Student: The target is [Ribosomal protein bS18]-alanine N-acetyltransferase from Eubacteriales.

Target sequence: MTCPDLVIRAATVQDLDDLVRLEKICFNIPWSRESLANELTANLRARVLVAEQSSGLLVGYLSGWVVLDELQINNIAVDPESRRKGIGRCLLRQMIAMAESENLSSIFLEVRERNRAARSLYASLGFLPVGGRRAYYADTGEDAVILLKKIGDN

Starting minibinder: MSFREEFRRLADELSEVRGDKEGKREEIKEFGRFLIRGARRGQIPAEIVQELLEKLLEAANLDPEEVEEALEEIEEIVDDYFNQ

Folding the sequences together gives this model.
Amino acid sequence: MTCPDLVIRAATVQDLDDLVRLEKICFNIPWSRESLANELTANLRARVLVAEQSSGLLVGYLSGWVVLDELQINNIAVDPESRRKGIGRCLLRQMIAMAESENLSSIFLEVRERNRAARSLYASLGFLPVGGRRAYYADTGEDAVILLKKIGDN
Amino acid sequence: MSFREEFRRLADELSEVRGDKEGKREEIKEFGRFLIRGARRGQIPAEIVQELLEKLLEAANLDPEEVEEALEEIEEIVDDYFNQ
Repeated sequence: MTCPDLVIRAATVQDLDDLVRLEKICFNIPWSRESLANELTANLRARVLVAEQSSGLLVGYLSGWVVLDELQINNIAVDPESRRKGIGRCLLRQMIAMAESENLSSIFLEVRERNRAARSLYASLGFLPVGGRRAYYADTGEDAVILLKKIGDN
Repeated sequence: MSFREEFRRLADELSEVRGDKEGKREEIKEFGRFLIRGARRGQIPAEIVQELLEKLLEAANLDPEEVEEALEEIEEIVDDYFNQ
């Protein structure tokens, strides 16, 4: 099932301003413009998807880095004004399809222990817990749950 | 544990992997997860993490002695950044 009225596509350098905006509204410590530009132009291991409305407005993005046979998710950001519309699910489904097409073996992500909505979403997409790190999120002291999806299972 | 302390621990663990190509690859993936996390948290610029990761991936194919040498080079990059 695709998200209504959204296009999920690979990011380009033309998306830089919108990615800077999304970082600032979604995160306490946003990546710099220079780091985002590097992801879009120079980092060959980066995989960056954007969720674009028909108006051309970006309402979310997902980035990860390919390390050996694993896609290691760095960031999943959804505009707060557009949350609870399935945008995160659509981004993840497209990233899973991309990892499959590249013959990767797994996808790795981390999530805050108390983020039950995100954990439920990831479980529904076949991500399984494989460990945790104590006091991993410095801003809250909250442990991380480490999730892995094996590609080709189910 | 600080970023630099965890970096050293992971480097030590990678250098200690004995003759096990699969074990080495798993340690490199763990190291990658740590580096990407540092970039996300603003502890180190993403472009420096990219440089470190490329050198780590080169180390995946090296003998244990050559891996140690590569890790020393990677540690120097980290130290140069934090000591400025």

All structures and outcomes here are computed predictions, not laboratory measurements.

The first mutant is E30R, in the binder's helix 2, where E30 forms a salt bridge with target R133. What happens?

Tutor: It ranks about the same, so the starting design remains our baseline. The new arginine finds no lasting partner on the target, which suggests that the original salt bridge contributes little.

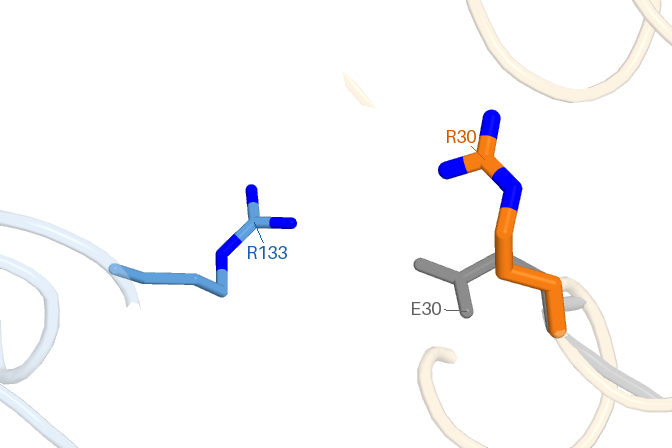
E30R beside target R133, with the old side chain in gray, the new one in orange and target residues in blue. The close-ups each come from a single predicted structure, whose polar contacts are dashed; the description keeps to bonds found in a majority of the models.

Student: In helix 3, binder Q50 hydrogen-bonds to target N38 and rests against N43 and W65. What about Q50E?

Tutor: The ranking hardly moves. Glutamate keeps those contacts, probably because it resembles glutamine in shape and can still accept a hydrogen bond. Elsewhere, binder E54 stops packing against target R45.

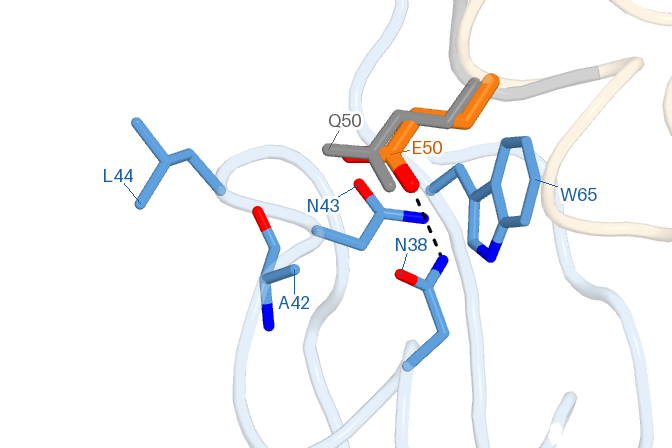
Q50E with target N38, N43 and W65.

Student: Next come R37F and L57K together. Binder R37, in helix 2, makes a salt bridge with target E110 and a hydrogen bond to Y136, while L57, in helix 3, lies against target R45 and L68.

Tutor: This mutant is expected to be a weaker binder. F37 touches target E110, Y136 and Y137 without the polar bonds, and K57 gives up leucine's packing while bringing a positive charge near target R45. Either substitution could be responsible.

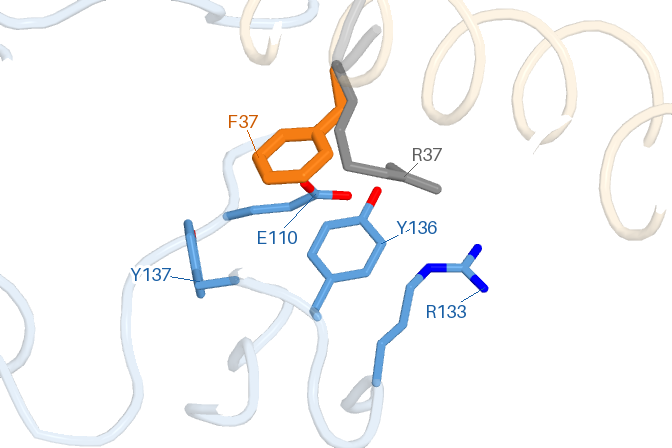
R37F with target E110, R133, Y136 and Y137.

Student: How about E6D with R40W? Binder E6, in helix 1, pairs with target R133, and R40, in helix 2, touches target N74.

Tutor: The modelled interface deteriorates. D6 trades the salt bridge for contact with target Y136, while W40 meets target N74 and N75 and hydrogen-bonds to the N74 backbone. A bulky ring may suit this partly polar site poorly, but the two effects cannot be separated.

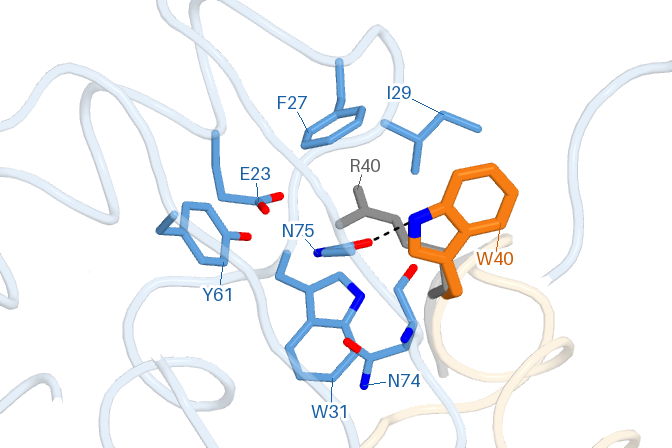
R40W among target E23, W31, N74 and N75.

Student: Binder R33, in helix 2, forms a salt bridge with target E70, lies along Q72 and F108, and has a backbone hydrogen bond with Q72. What does R33D do?

Tutor: It is expected to hurt. Aspartate keeps the backbone bond and F108 contact and pairs with target R133, but loses E70 and sits near the target's acidic E110. A long, positive side chain seems a better match for these glutamates.

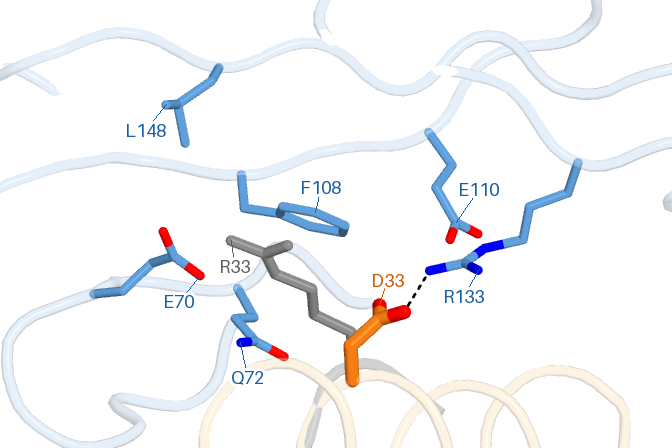
R33D with target E70, Q72, F108, E110 and R133.

Student: And E47H? Binder E47, in helix 3, hydrogen-bonds to target S35, close to the similarly charged E34.

Tutor: The modelled interface is about as good as before. Histidine makes no persistent target contact, while binder R41 gains a salt bridge with target E110. Losing the hydrogen bond may be offset by shedding the repulsion.

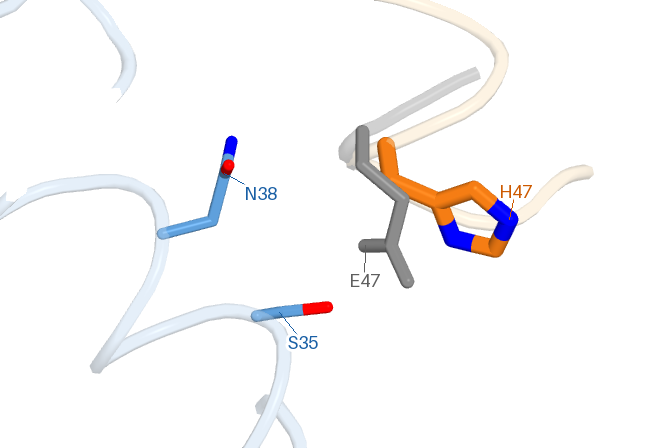
E47H near target S35 and N38.

Student: R25K and R41M both fall in helix 2. Binder R25 leans on target L68, and R41 on target Y136 and Y137. How does the pair fare?

Tutor: It ranks roughly level with the baseline, which stays unchanged. K25 still reaches target L68, and M41 retains Y137. These contacts plausibly depend more on the nonpolar length of the side chain than on arginine's tip.

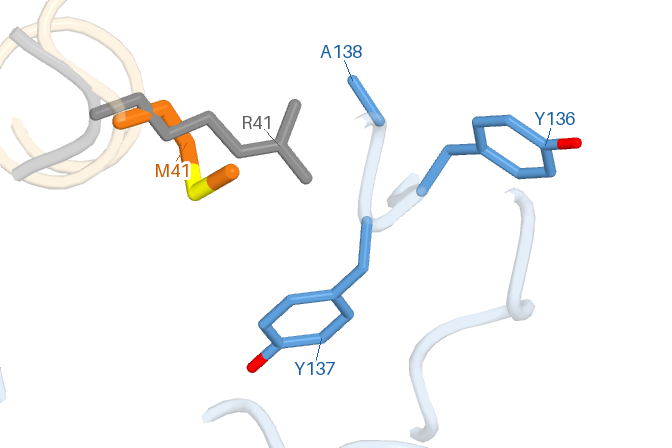
R41M with target Y136, Y137 and A138.

Student: Binder L53, in helix 3, sits against target W65 and V67. What comes of L53Y?

Tutor: A weaker binder is expected. Tyrosine keeps both neighbours and even adds a hydrogen bond to target Q72, so the contacts alone do not explain it. The ring may be too large for the space.

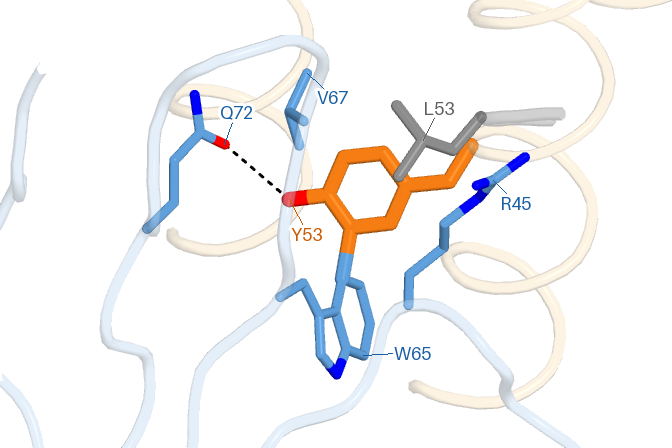
L53Y with target R45, W65, V67 and Q72.

Student: Now Q50A with L57V. Binder Q50 touches target N38, N43 and W65, and L57 touches target R45 and L68.

Tutor: The modelled interface improves, and this mutant becomes the baseline. A50 keeps only target W65, while V57 retains both of leucine's partners. Binder A46 gains contact with target W65, and binder R37 stops packing against Y136. Smaller side chains may let helix 3 settle more comfortably, though neither substitution can take the credit alone.

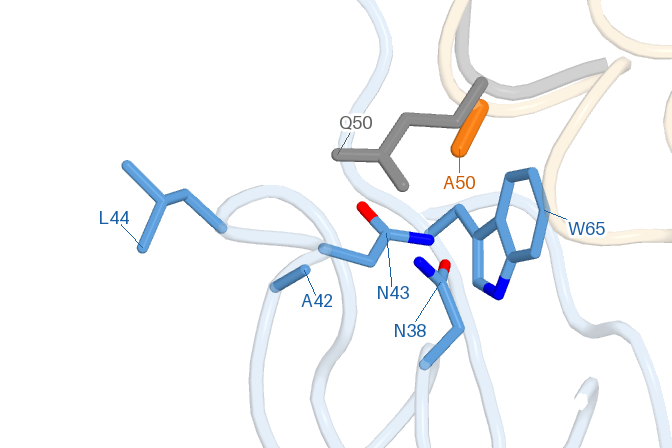
Q50A with target N38, N43 and W65.

Student: On that baseline, what does L53F do to the binder leucine lying against target W65 and V67?

Tutor: It ranks far worse. Phenylalanine touches the same residues, but binder A50 loses target W65. As with tyrosine, I suspect that a rigid aromatic ring fits poorly where leucine sits.

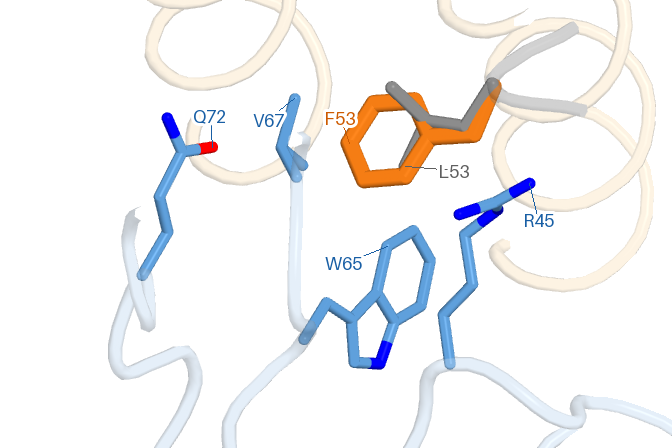
L53F with target R45, W65, V67 and Q72.

Student: Take I28L with R40Y. Binder I28, in helix 2, contacts target L68. In this baseline, R40 forms a salt bridge with target E23, hydrogen-bonds to the I29 backbone, and touches F27, W31 and N75.

Tutor: The modelled interface deteriorates sharply. L28 still meets target L68. Y40 contacts target W31, N74 and N75 but lacks arginine's polar bonds, and the backbone hydrogen bond between binder A39 and target W31 disappears. Position 40 looks the likelier cause, although it is not isolated here.

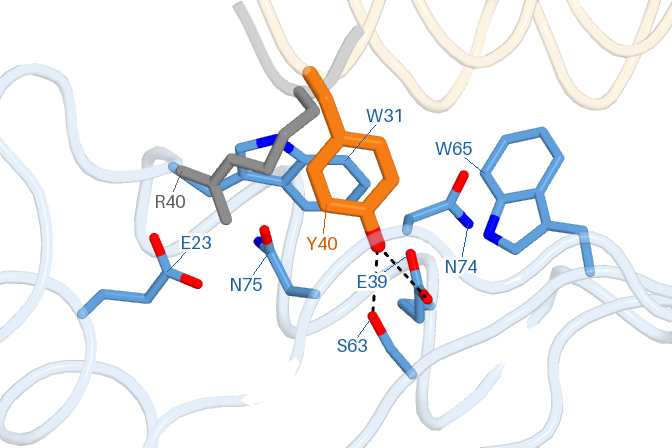
R40Y among target E23, W31, N74 and N75.

Student: What about R33Q with E47H? Binder R33 pairs with target E70 and contacts Q72 and F108, while E47 sits by target E34, S35 and N38.

Tutor: Together they are expected to hurt. Q33 hydrogen-bonds to target E70 and R133 in place of the salt bridge, and H47 hydrogen-bonds to target E34 and S35. Binder R40 also loses some packing. Since E47H alone is neutral on the earlier baseline, suspicion falls on the missing charge at 33.

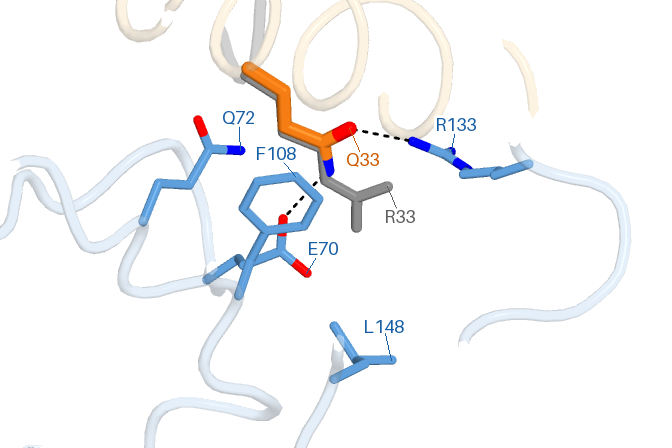
R33Q with target E70, Q72, F108 and R133.

Student: Suppose R25S accompanies L53F. Binder R25 rests on target L68, and L53 on target W65 and V67.

Tutor: That is expected to be a much weaker binder. Serine only grazes target L68, and F53 keeps V67 but loses W65. L53F alone already carries a large penalty, so the serine's share is unclear.

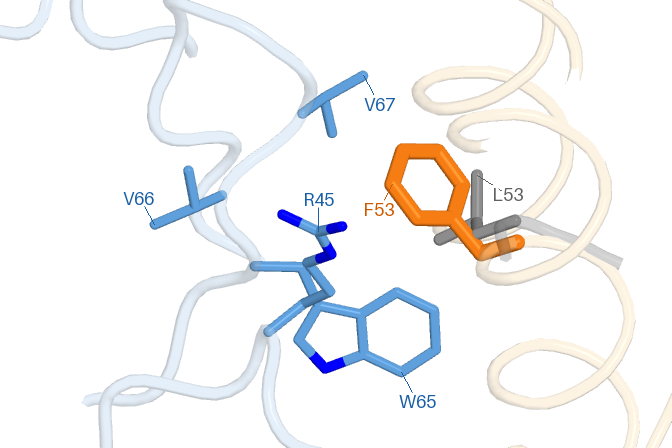
L53F with target R45, W65, V66 and V67.

Student: Binder I36, in helix 2, nestles against target W65, Q72 and N74. How does I36L compare?

Tutor: It ranks much the same, and the baseline keeps isoleucine. Leucine reaches the same residues, so the site appears to accept either shape. Binder R40 loses its salt bridge to target E23, and binder A46 its contact with W65, without evident cost.

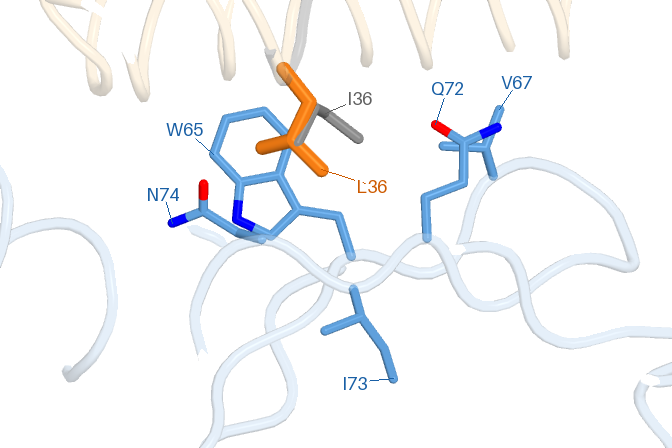
I36L with target W65, Q72 and N74.

Student: And R37Q with L53H? Binder R37 now pairs with target E110 and touches Y137, while L53 contacts target W65 and V67.

Tutor: The mutant ranks worse. Both new side chains keep those neighbours, but glutamine cannot form the salt bridge, and histidine puts a polar ring on a hydrophobic patch. Either or both might account for the drop.

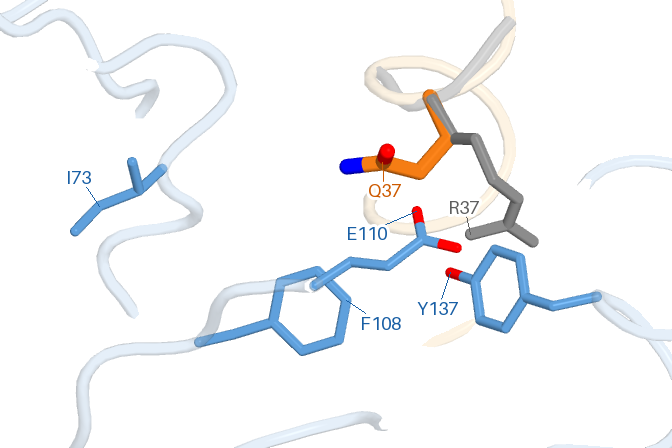
R37Q with target F108, E110 and Y137.

Student: Consider R40E with E47D. Binder R40 engages target E23, F27, I29, W31 and N75, and E47 hydrogen-bonds to target S35 and touches N38.

Tutor: The modelled interface deteriorates. E40 loses arginine's contacts and lies near the target's negative E110, while the shorter D47 only brushes target S35 and N38. Reversing the charge in an acidic neighbourhood is a plausible cause, though D47 may contribute.

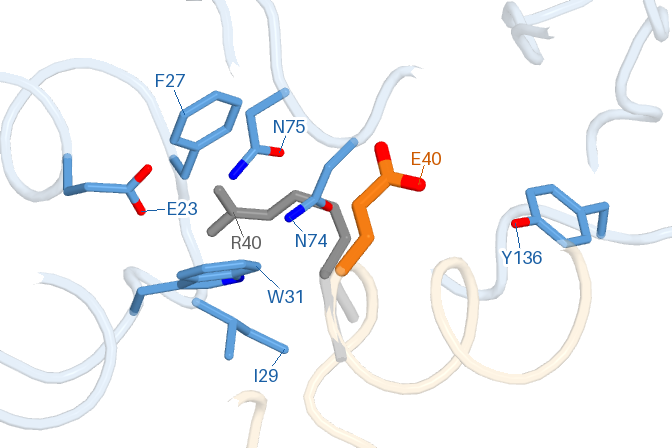
R40E among target E23, F27, I29, W31 and N75.

Student: Binder A46, in helix 3, touches target W31 and W65. What happens with A46D?

Tutor: It is expected to help, and it joins the baseline. Aspartate stays against both tryptophans and adds hydrogen bonds to target S35 and N38. Some contacts go, including the hydrogen bonds from binder E47 to target S35 and from binder R40 to target I29. A short hydrogen-bond acceptor at the polar edge of this aromatic patch apparently outweighs those losses.

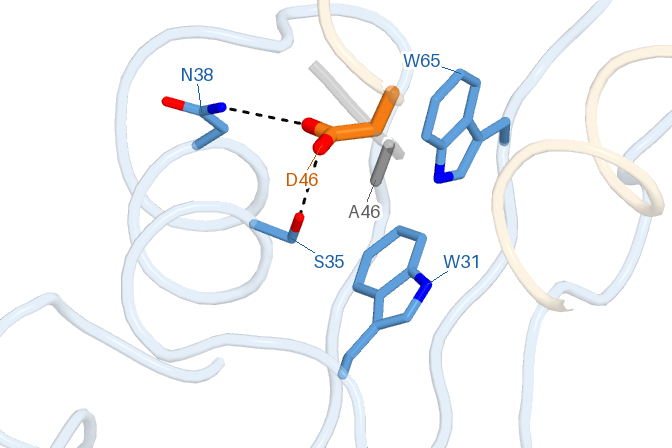
A46D with target W31, S35, N38 and W65.

Student: Which design is best overall?

Tutor: The one carrying A46D, Q50A and L57V. It ranks far better than the start, and its interface is predicted with confidence.

Final sequence: MSFREEFRRLADELSEVRGDKEGKREEIKEFGRFLIRGARRGQIPDEIVAELLEKLVEAANLDPEEVEEALEEIEEIVDDYFNQ

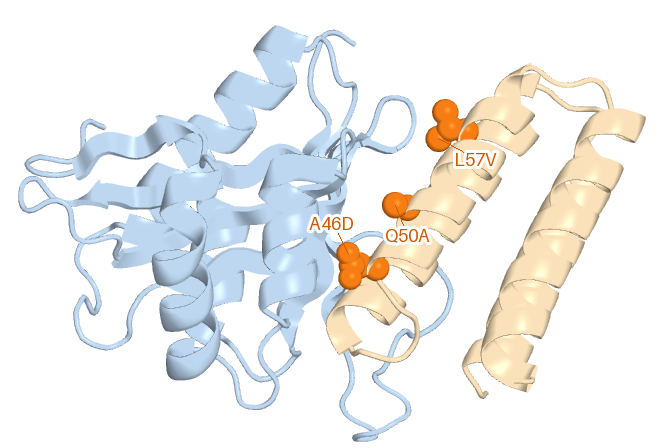
The whole final complex, with the target in pale blue, the binder in pale orange and the side chains from A46D, Q50A and L57V as orange spheres.

Student: So what does this target want from a binder?

Tutor: The predictions favor an interface carried by helices 2 and 3, with an aliphatic centre. Binder I36, V49 and L53 cover target W65, with leucine also tolerated at 36. At the edge, they favor aspartate at 46 to reach target S35 and N38, and the smaller alanine and valine as a pair at 50 and 57.

They also favor long, positive side chains facing the target's acids: binder R33 toward E70, R37 toward E110 and R40 toward E23. The case is clearest at 33, since 37 and 40 change only alongside other positions. Binder K29 pairs with target D69, and binder E54 with target R45, though neither is varied.

Binder positions 30 and 41 appear more forgiving. What the predictions discourage is removing the positive charge at 33, 37 or 40, or replacing the leucine at 53 with a ring.